The starting design is a 68-residue minibinder aimed at a PhnB-like domain-containing protein from Bacteroidales. Every structure and outcome here comes from computation, with no affinity measured.

Target sequence: MKLKVHLVYPGTCEEAFNLYKEALNGEIVFTFRKKEDKTFQSAETDKEKISHMVLNTQHFELAGEDANSGEIVKNGNNNKLVLSFYNPDDLHRVFNLLSKDGTIVSPLEKTFFTEAIGEIIDKYGIYWIIMMSDDNYSA

Starting design: SKKIIKKLIKLTKKEIKGHKDEVKELADLAKDAPKSVQQKMKNAAEDNIDQVVINSRLLRKLKEELAK

Here is the predicted structure of the unmutated complex.
């Protein structure tokens, strides 16, 4: 059994994944466009959109796609991606990159269980929790 | 040795390309496949994508080892 993160965008998947590539020091390792997806005939305006894209990081992968034209992508607040960091400089760098042109829901602050935690919605509508980690957290 | 690592990098790049090509071939054939086979073809495409991810991680580690 394997869990995967699969994100859906209204035509902005490639732009979002380029942001995540930079922020997470990742590599886009797979790109499959709607024009290449012969199981479905895409509209001309959709041909360069993403049918499937995979970003690989040192620690995990993200997958994504673009919805077809006419489909509504609704961003919610009931699913959040959590990034935990051991290095505070990396935490601040990633927080700043992912929050650019987005919304800071909760600014970085210390709590009883972490030296820093913040919440953002990025430019493309993905909800992130950014926090410091330590070895005791994995218990 | 660095000679062996360079050979492994070449083979790993070939594996990645082969898995990517297989996904495209499966997608091309699936439009004409019977419904009873289409789910198996989707599963095979997903397995190939998983191998791209695995081999991409290996490739990164081999490049890091070569740089030492």
């Amino acid at each position: 059994m394997k869990l995967k993160v699969h994100l859906v965008y209204p035509g902005t998947c490639e732009e979002a994944f380029n942001l995540y590539k930079e922020a997470l020091n990742g590599e886009i390792v797979f790109t499959f466009r709607k024009k290449e997806d012969k199981t479905f005939q895409s509209a001309e305006t959709d041909k360069e959109k993403i049918s499937h894209m995979v970003l690989n990081t040192q620690h995990f992968e993200l997958a994504g796609e673009d919805a077809n034209s006419g489909e509504i992508v609704k961003n919610g607040n009931n699913n959040k991606l959590v990034l935990s960091f051991y290095n505070p400089d990396d935490l601040h760098r990633v927080f700043n990159l992912l929050s650019k042109d987005g919304t800071i829901v909760s600014p970085l602050e210390k709590t009883f269980f972490t030296e820093a935690i913040g919440e953002i919605i990025d430019k493309y509508g993905i909800y992130w929790i950014i926090m410091m980690s330590d070895d005791n957290y994995s218990a | 040795s660095k000679k062996i690592i360079k050979k492994l990098i070449k083979l790993t790049k070939k594996e990645i390309k082969g898995h990517k090509d297989e996904v495209k071939e499966l997608a091309d054939l699936a439009k004409d496949a019977p419904k009873s086979v289409q789910q198996k073809m989707k599963n095979a495409a997903e397995d190939n994508i998983d191998q791209v991810v695995i081999n991409s991680r290996l490739l990164r580690k081999l490049k890091e080892e070569l740089a030492k």

The binder lays two helices against the target's strands and nearby loops. From the first helix, Lys20 and Val23 rest on target Phe30, Ala27 meets target Phe32, and Lys24 and Lys31 reach target Glu36 and Lys38. From the second, Ile49, Val53 and Ser56 pack against the strands, while Asp50 and Arg57 form salt bridges. Each variant is built on the working design, the best so far, and compared with it.

The first replacement is Ala30Glu, at a first-helix alanine that only grazes target Thr39. Predicted binding comes out about equal to that of the starting design. The longer glutamate packs against Thr39, while binder Arg57 loses a hydrogen bond to the backbone of target Thr57. The extra reach brings no net benefit, and the alanine stays.

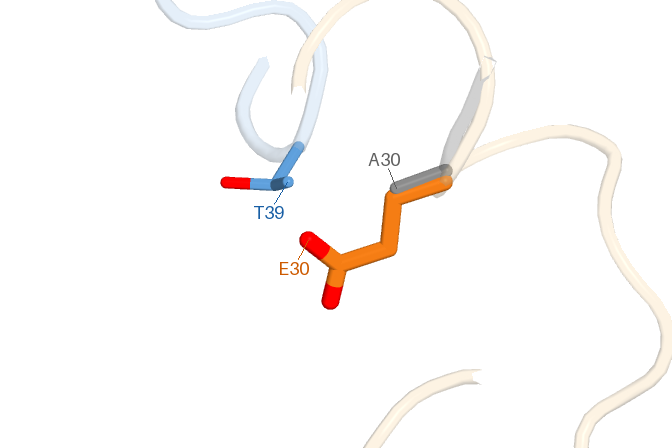
Ala30Glu beside target Thr39, with the old side chain in gray, the new one in orange and target residues in blue. In every panel, a dashed line is a polar contact in that particular model; some don't hold up in repeat predictions, and the text doesn't count them.

Next, Lys20Arg is paired with Ile49Met. Lys20 hydrogen-bonds to the backbone of target Val29 and lies on Phe30, while Ile49 touches target Phe30 and His52. This variant's engagement with the target likely fades. It cannot be placed reliably, so its contacts are unknown. Both replacements keep the general chemistry, suggesting that shape matters around Phe30.

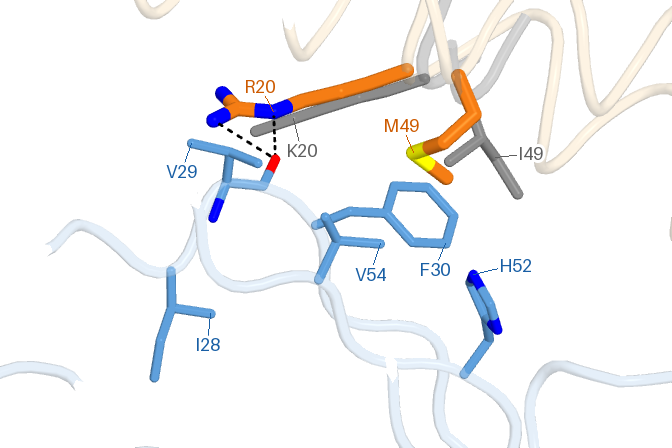
Lys20Arg and Ile49Met, with target Val29, Phe30 and His52.

Arg57Pro and Arg60Met alter the second helix. Arg57 hydrogen-bonds to target Asn56 and the backbone of Thr57, Gln58 and Phe60, and forms a salt bridge with target Glu61. Arg60 only brushes target Thr57 and Gln58. Modelled affinity stands far below that of the working design, and no dependable pose emerges. Proline cannot donate those bonds and tends to disrupt helices, making it the likelier, though unproven, cause.

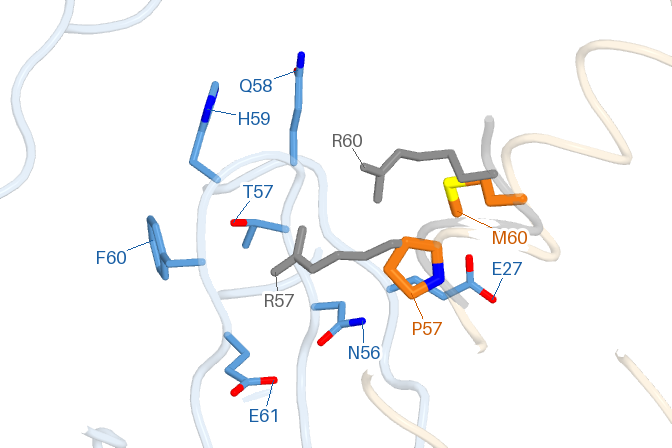
Arg57Pro and Arg60Met near target Asn56, Thr57, Gln58 and Glu61.

Val53Ile comes with Ser56Arg. Val53 packs against target Val54 and Glu61, and Ser56 against target Val29. The pair is predicted to make the interaction much weaker. The binding arrangement becomes uncertain, perhaps because larger side chains do not fit where the helix lies against the strands.

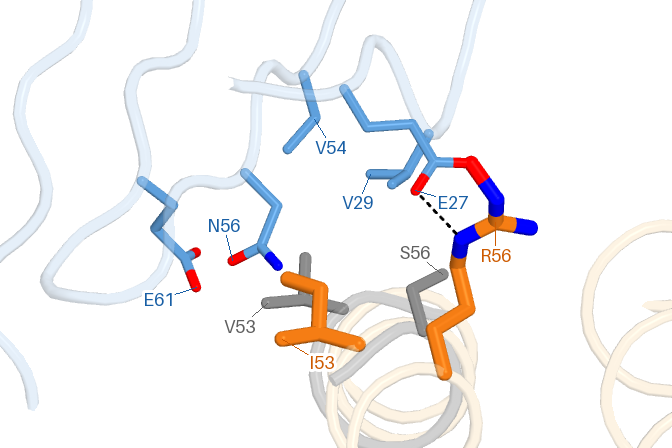
Val53Ile and Ser56Arg, with target Val29, Val54 and Glu61.

Arg60Asn changes the arginine that skims target Thr57 and Gln58, and Ala67Lys changes a residue near the binder's end with no lasting target contact. In silico, affinity is on par with the working design. Asn60 hydrogen-bonds to target Glu27, and Lys67 finds no steady partner. A bond at the interface's edge may merely replace bonds to water. Neither replacement is kept.

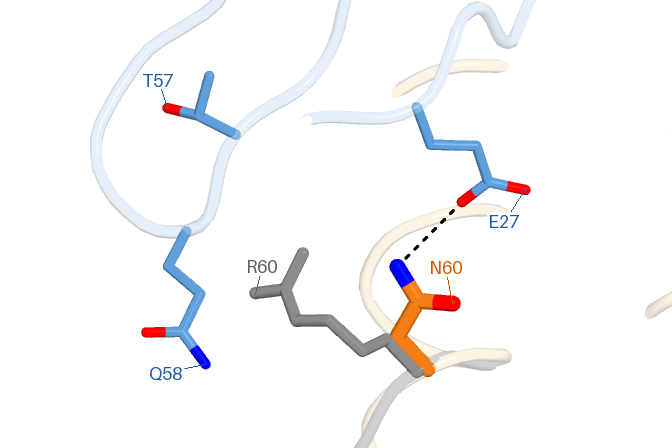
Arg60Asn among target Glu27, Thr57 and Gln58.

Val23Asn and Arg57Ile change the valine on target Phe30 and the arginine bonded to target Asn56 and Glu61. The variant's computed binding is judged far worse, and its position on the target is unresolved. A polar group now replaces an aromatic ring's hydrophobic partner, and a hydrocarbon replaces a hydrogen-bond donor. Either mismatch could be responsible.

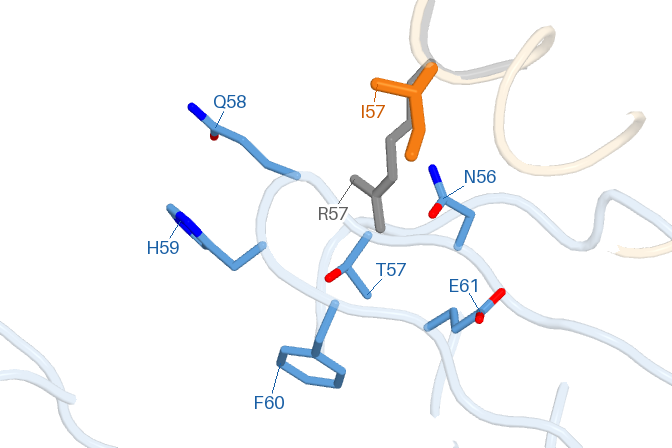
Arg57Ile, with target Asn56, Phe60 and Glu61.

Asp28Glu lengthens a first-helix side chain that lightly touches target Glu36 and Lys38. Predicted binding comes out essentially unchanged. Glu28 packs against Lys38 but forms no salt bridge, which may explain why the closer approach adds so little. Asp28 remains for now.

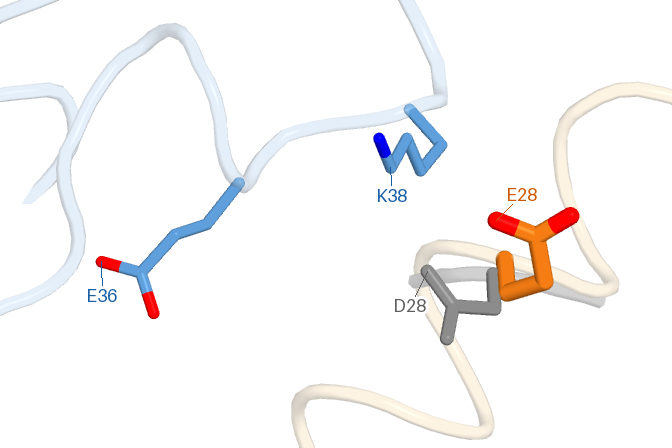
Asp28Glu near target Glu36 and Lys38.

Lys24Ile is then combined with Asp28Glu, changing the lysine that forms a salt bridge with target Glu36 along with that marginal aspartate. Engagement likely remains steady. Ile24 loses the bridge and just reaches target Phe32, while Glu28 again packs on target Lys38. Since Asp28Glu alone is neutral, the bridge appears dispensable. The starting design remains the working design.

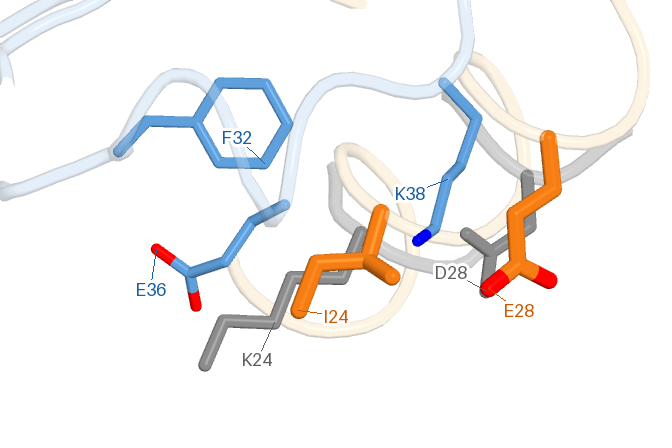
Lys24Ile and Asp28Glu, with target Phe32, Glu36 and Lys38.

Asp28Met and Asp50Leu swap two acids for hydrophobic residues. Asp28 makes only glancing contacts, while Asp50, on the second helix, forms salt bridges with target Lys2 and Lys4. Expected affinity stands well below that of the working design, with no trustworthy pose. Leaving two lysines without their acidic partner is a plausible cause, although Met28 could contribute.

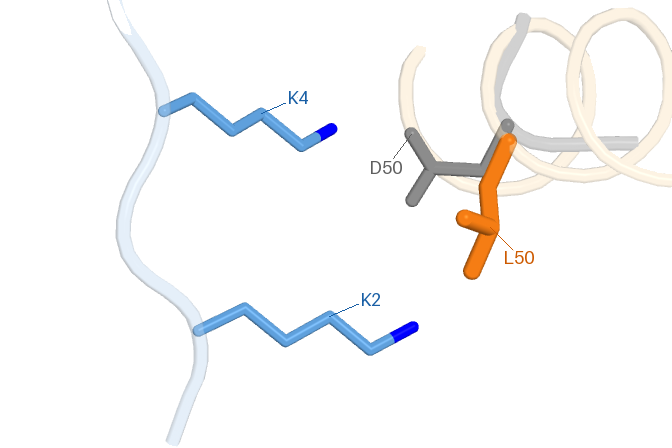
Asp50Leu beside target Lys2 and Lys4.

Val53Phe and Arg57Tyr put aromatic rings in place of the valine on target Val54 and Glu61 and the arginine bonded to target Asn56 and Glu61. The modelled interaction becomes much weaker. This variant has no well-defined placement, and two rigid rings a helical turn apart may crowd the strand beneath them.

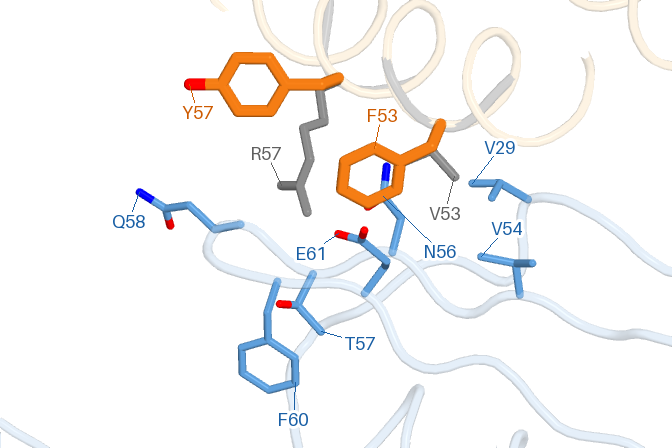
Val53Phe and Arg57Tyr laid onto the earlier design's pose, near target Val54, Asn56 and Glu61.

Ala27Asn changes the first-helix alanine that packs against target Phe32. In silico, affinity improves over the working design. Asn27 keeps that contact, packs against and hydrogen-bonds to target Asp37, and bonds to the backbone of target Lys38. Binder Arg57 meanwhile loses its bond to the backbone of target Thr57. The short amide seems well suited to reaching the loop's polar groups without leaving the ring. This variant becomes the working design.

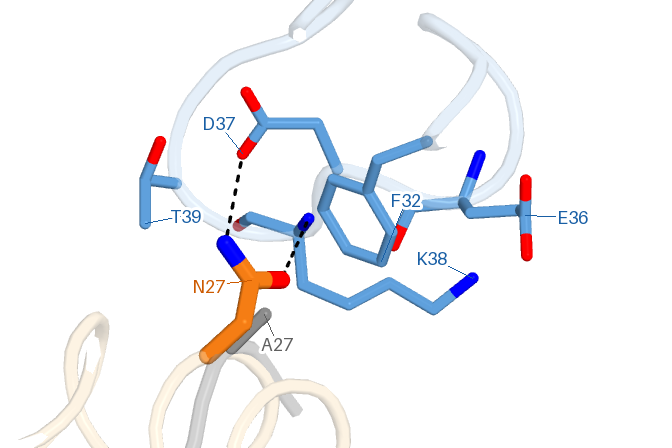
Ala27Asn, with target Phe32, Asp37 and Lys38.

Lys20Leu and Asn27Arg replace the lysine bonded to the backbone of target Val29 and the asparagine bonded to target Asp37 and Lys38. Computed binding is judged far worse. No reliable pose is available to separate their effects, but leucine cannot make the lysine's hydrogen bond, and arginine may be too long for the asparagine's site.

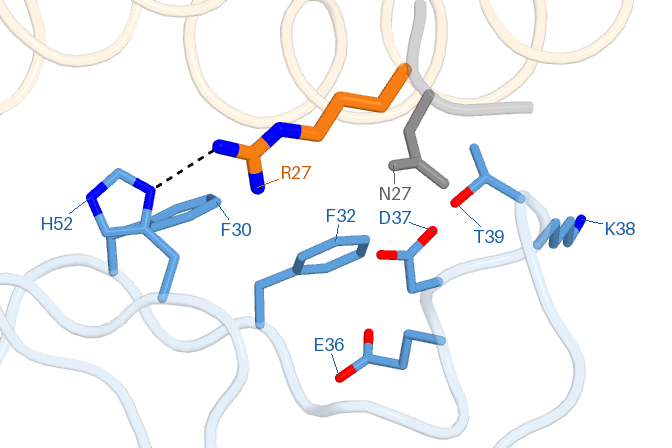
Asn27Arg near target Phe32, Asp37 and Lys38.

Asp28Glu returns alongside Arg57Asn. In the working design, Asp28 grazes target Lys38, and Arg57 bonds to target Asn56 and forms a salt bridge with Glu61. Predicted binding comes out stronger. Glu28 still only grazes Lys38, while Asn57 keeps the Asn56 bond without the bridge, and binder Val53 loses its backbone bond to Asn56. These contacts do not explain the gain. The earlier neutrality of Asp28Glu points tentatively to position 57, where a shorter side chain may be cheaper to hold still. Both replacements carry forward.

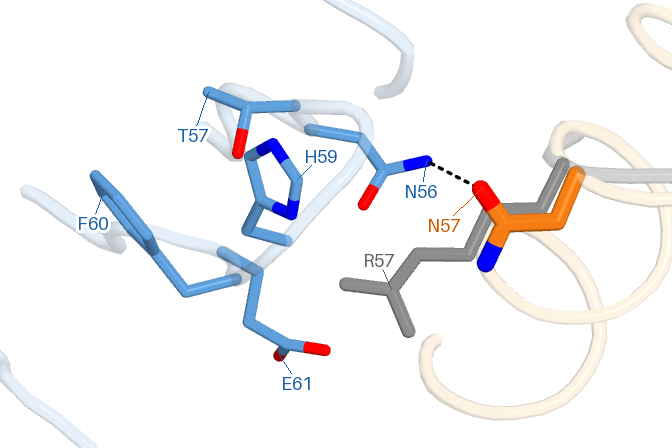
Arg57Asn, with target Asn56 and Glu61.

Lys20Glu reverses the charge of the lysine on target Val29 and Phe30, and Val53Ala trims the valine now packing on target Glu61. Engagement likely fades sharply. Glu20 hardly reaches either partner, and Ala53 trades the packing for a backbone bond to target Asn56. Binder Asn57 also loses its bond to Asn56, and Arg60 its packing on target Gln58. Both helices appear to loosen their hold.

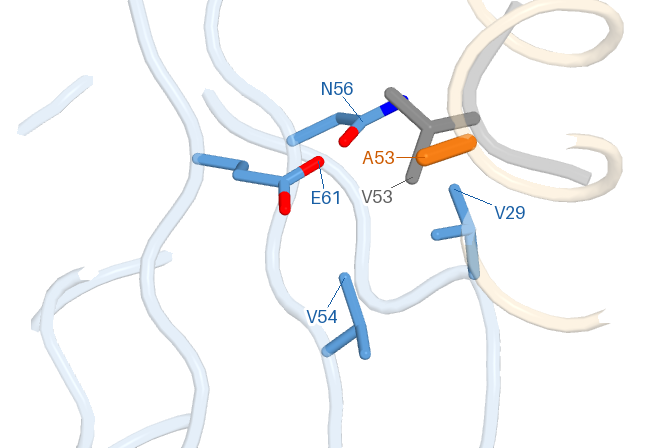
Val53Ala near target Val54, Asn56 and Glu61.

Glu46Met changes a second-helix residue with no persistent target contact, and Asn57Thr changes the partner of target Asn56. Modelled affinity stands above that of the working design. Met46 packs against target His52, and Thr57 preserves the hydrogen bond. A flexible hydrophobic chain against the histidine ring is a reasonable explanation, though it is not tested alone. Both join the working design.

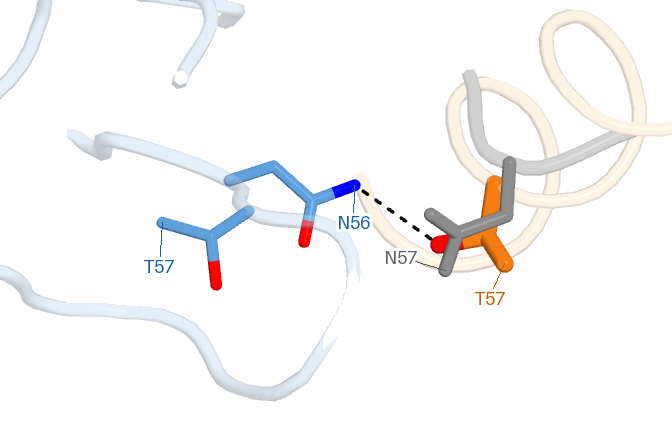
Asn57Thr, with target Asn56 and Thr57.

Asp50Asn is paired with Val53Ala. Asp50 now forms a salt bridge with target Lys4 but also lies near the like-charged target Glu61, against which Val53 packs. The pair makes the predicted interaction weaker. Asn50 keeps a hydrogen bond to Lys4, and Ala53 again gives up packing for a backbone bond to target Asn56. Any relief of charge repulsion seems outweighed by losing the bridge, the packing or both.

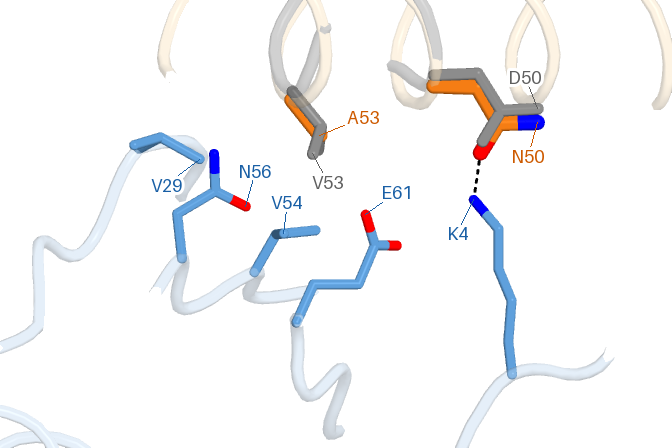
Asp50Asn and Val53Ala, with target Lys4, Asn56 and Glu61.

Leu11Glu changes a first-helix residue with no steady target contact, while Thr57Asn restores asparagine opposite target Asn56. In silico, affinity improves. Glu11 makes no lasting contact either, Asn57 holds the same bond as threonine, and binder Gln38 newly packs against target Thr39. A subtle shift in seating is possible, but the contacts do not reveal which replacement helps. Both are kept.

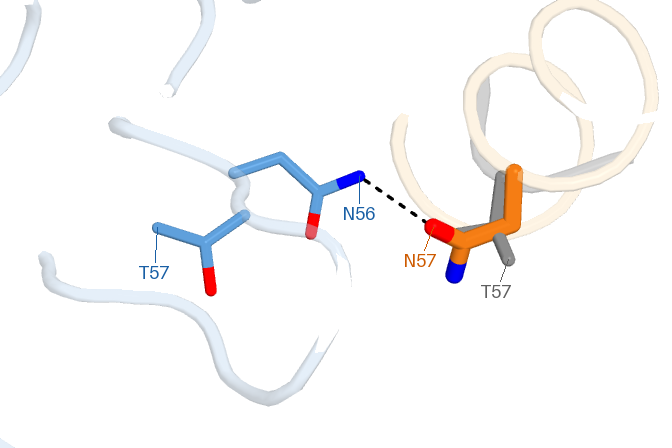
Thr57Asn beside target Asn56 and Thr57.

That variant is the best overall, with a confidently modelled interface and predicted binding far stronger than at the start. It carries Leu11Glu, Ala27Asn, Asp28Glu, Glu46Met and Arg57Asn.

Final design: SKKIIKKLIKETKKEIKGHKDEVKELNELAKDAPKSVQQKMKNAAMDNIDQVVINSNLLRKLKEELAK

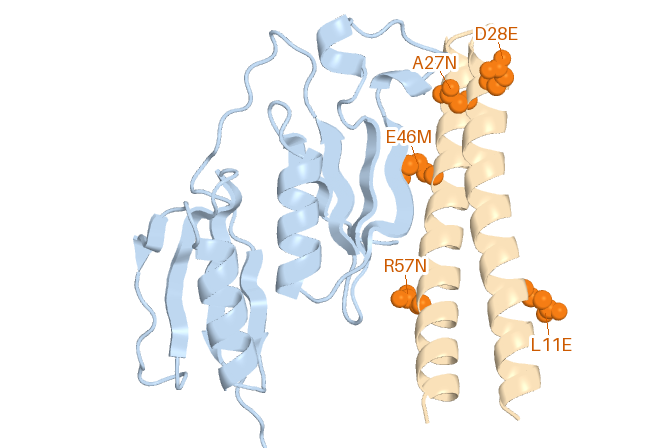
The final complex, with the target in pale blue, the binder in pale orange and side chains that differ from the start as orange spheres.

Against this target, the predictions favor close packing on the strands, bordered by well-placed hydrogen bonds. The clearest lesson is a short amide at binder position 27, touching target Phe32 while bonding to the Asp37–Lys38 loop. They also favor binder Val23 and Ile49 on target Phe30, methionine at 46 on target His52, valine at 53 on target Glu61, and a small residue at 56 over target Val29. Among the polar contacts, they favor lysine at 20 for the backbone of target Val29, an acid at 50 for target Lys4, and asparagine or threonine at 57 for target Asn56. These latter preferences come from paired replacements and are less certain.

The predictions argue against replacing Lys20, neutralizing Asp50, resizing Val53, putting arginine at 27 or 56, or placing proline, isoleucine or tyrosine at 57, with the same caution about pairs. Added edge contacts from binder positions 28, 30 and 60 bring little predicted benefit, and the salt bridges from 24 and 57 appear expendable.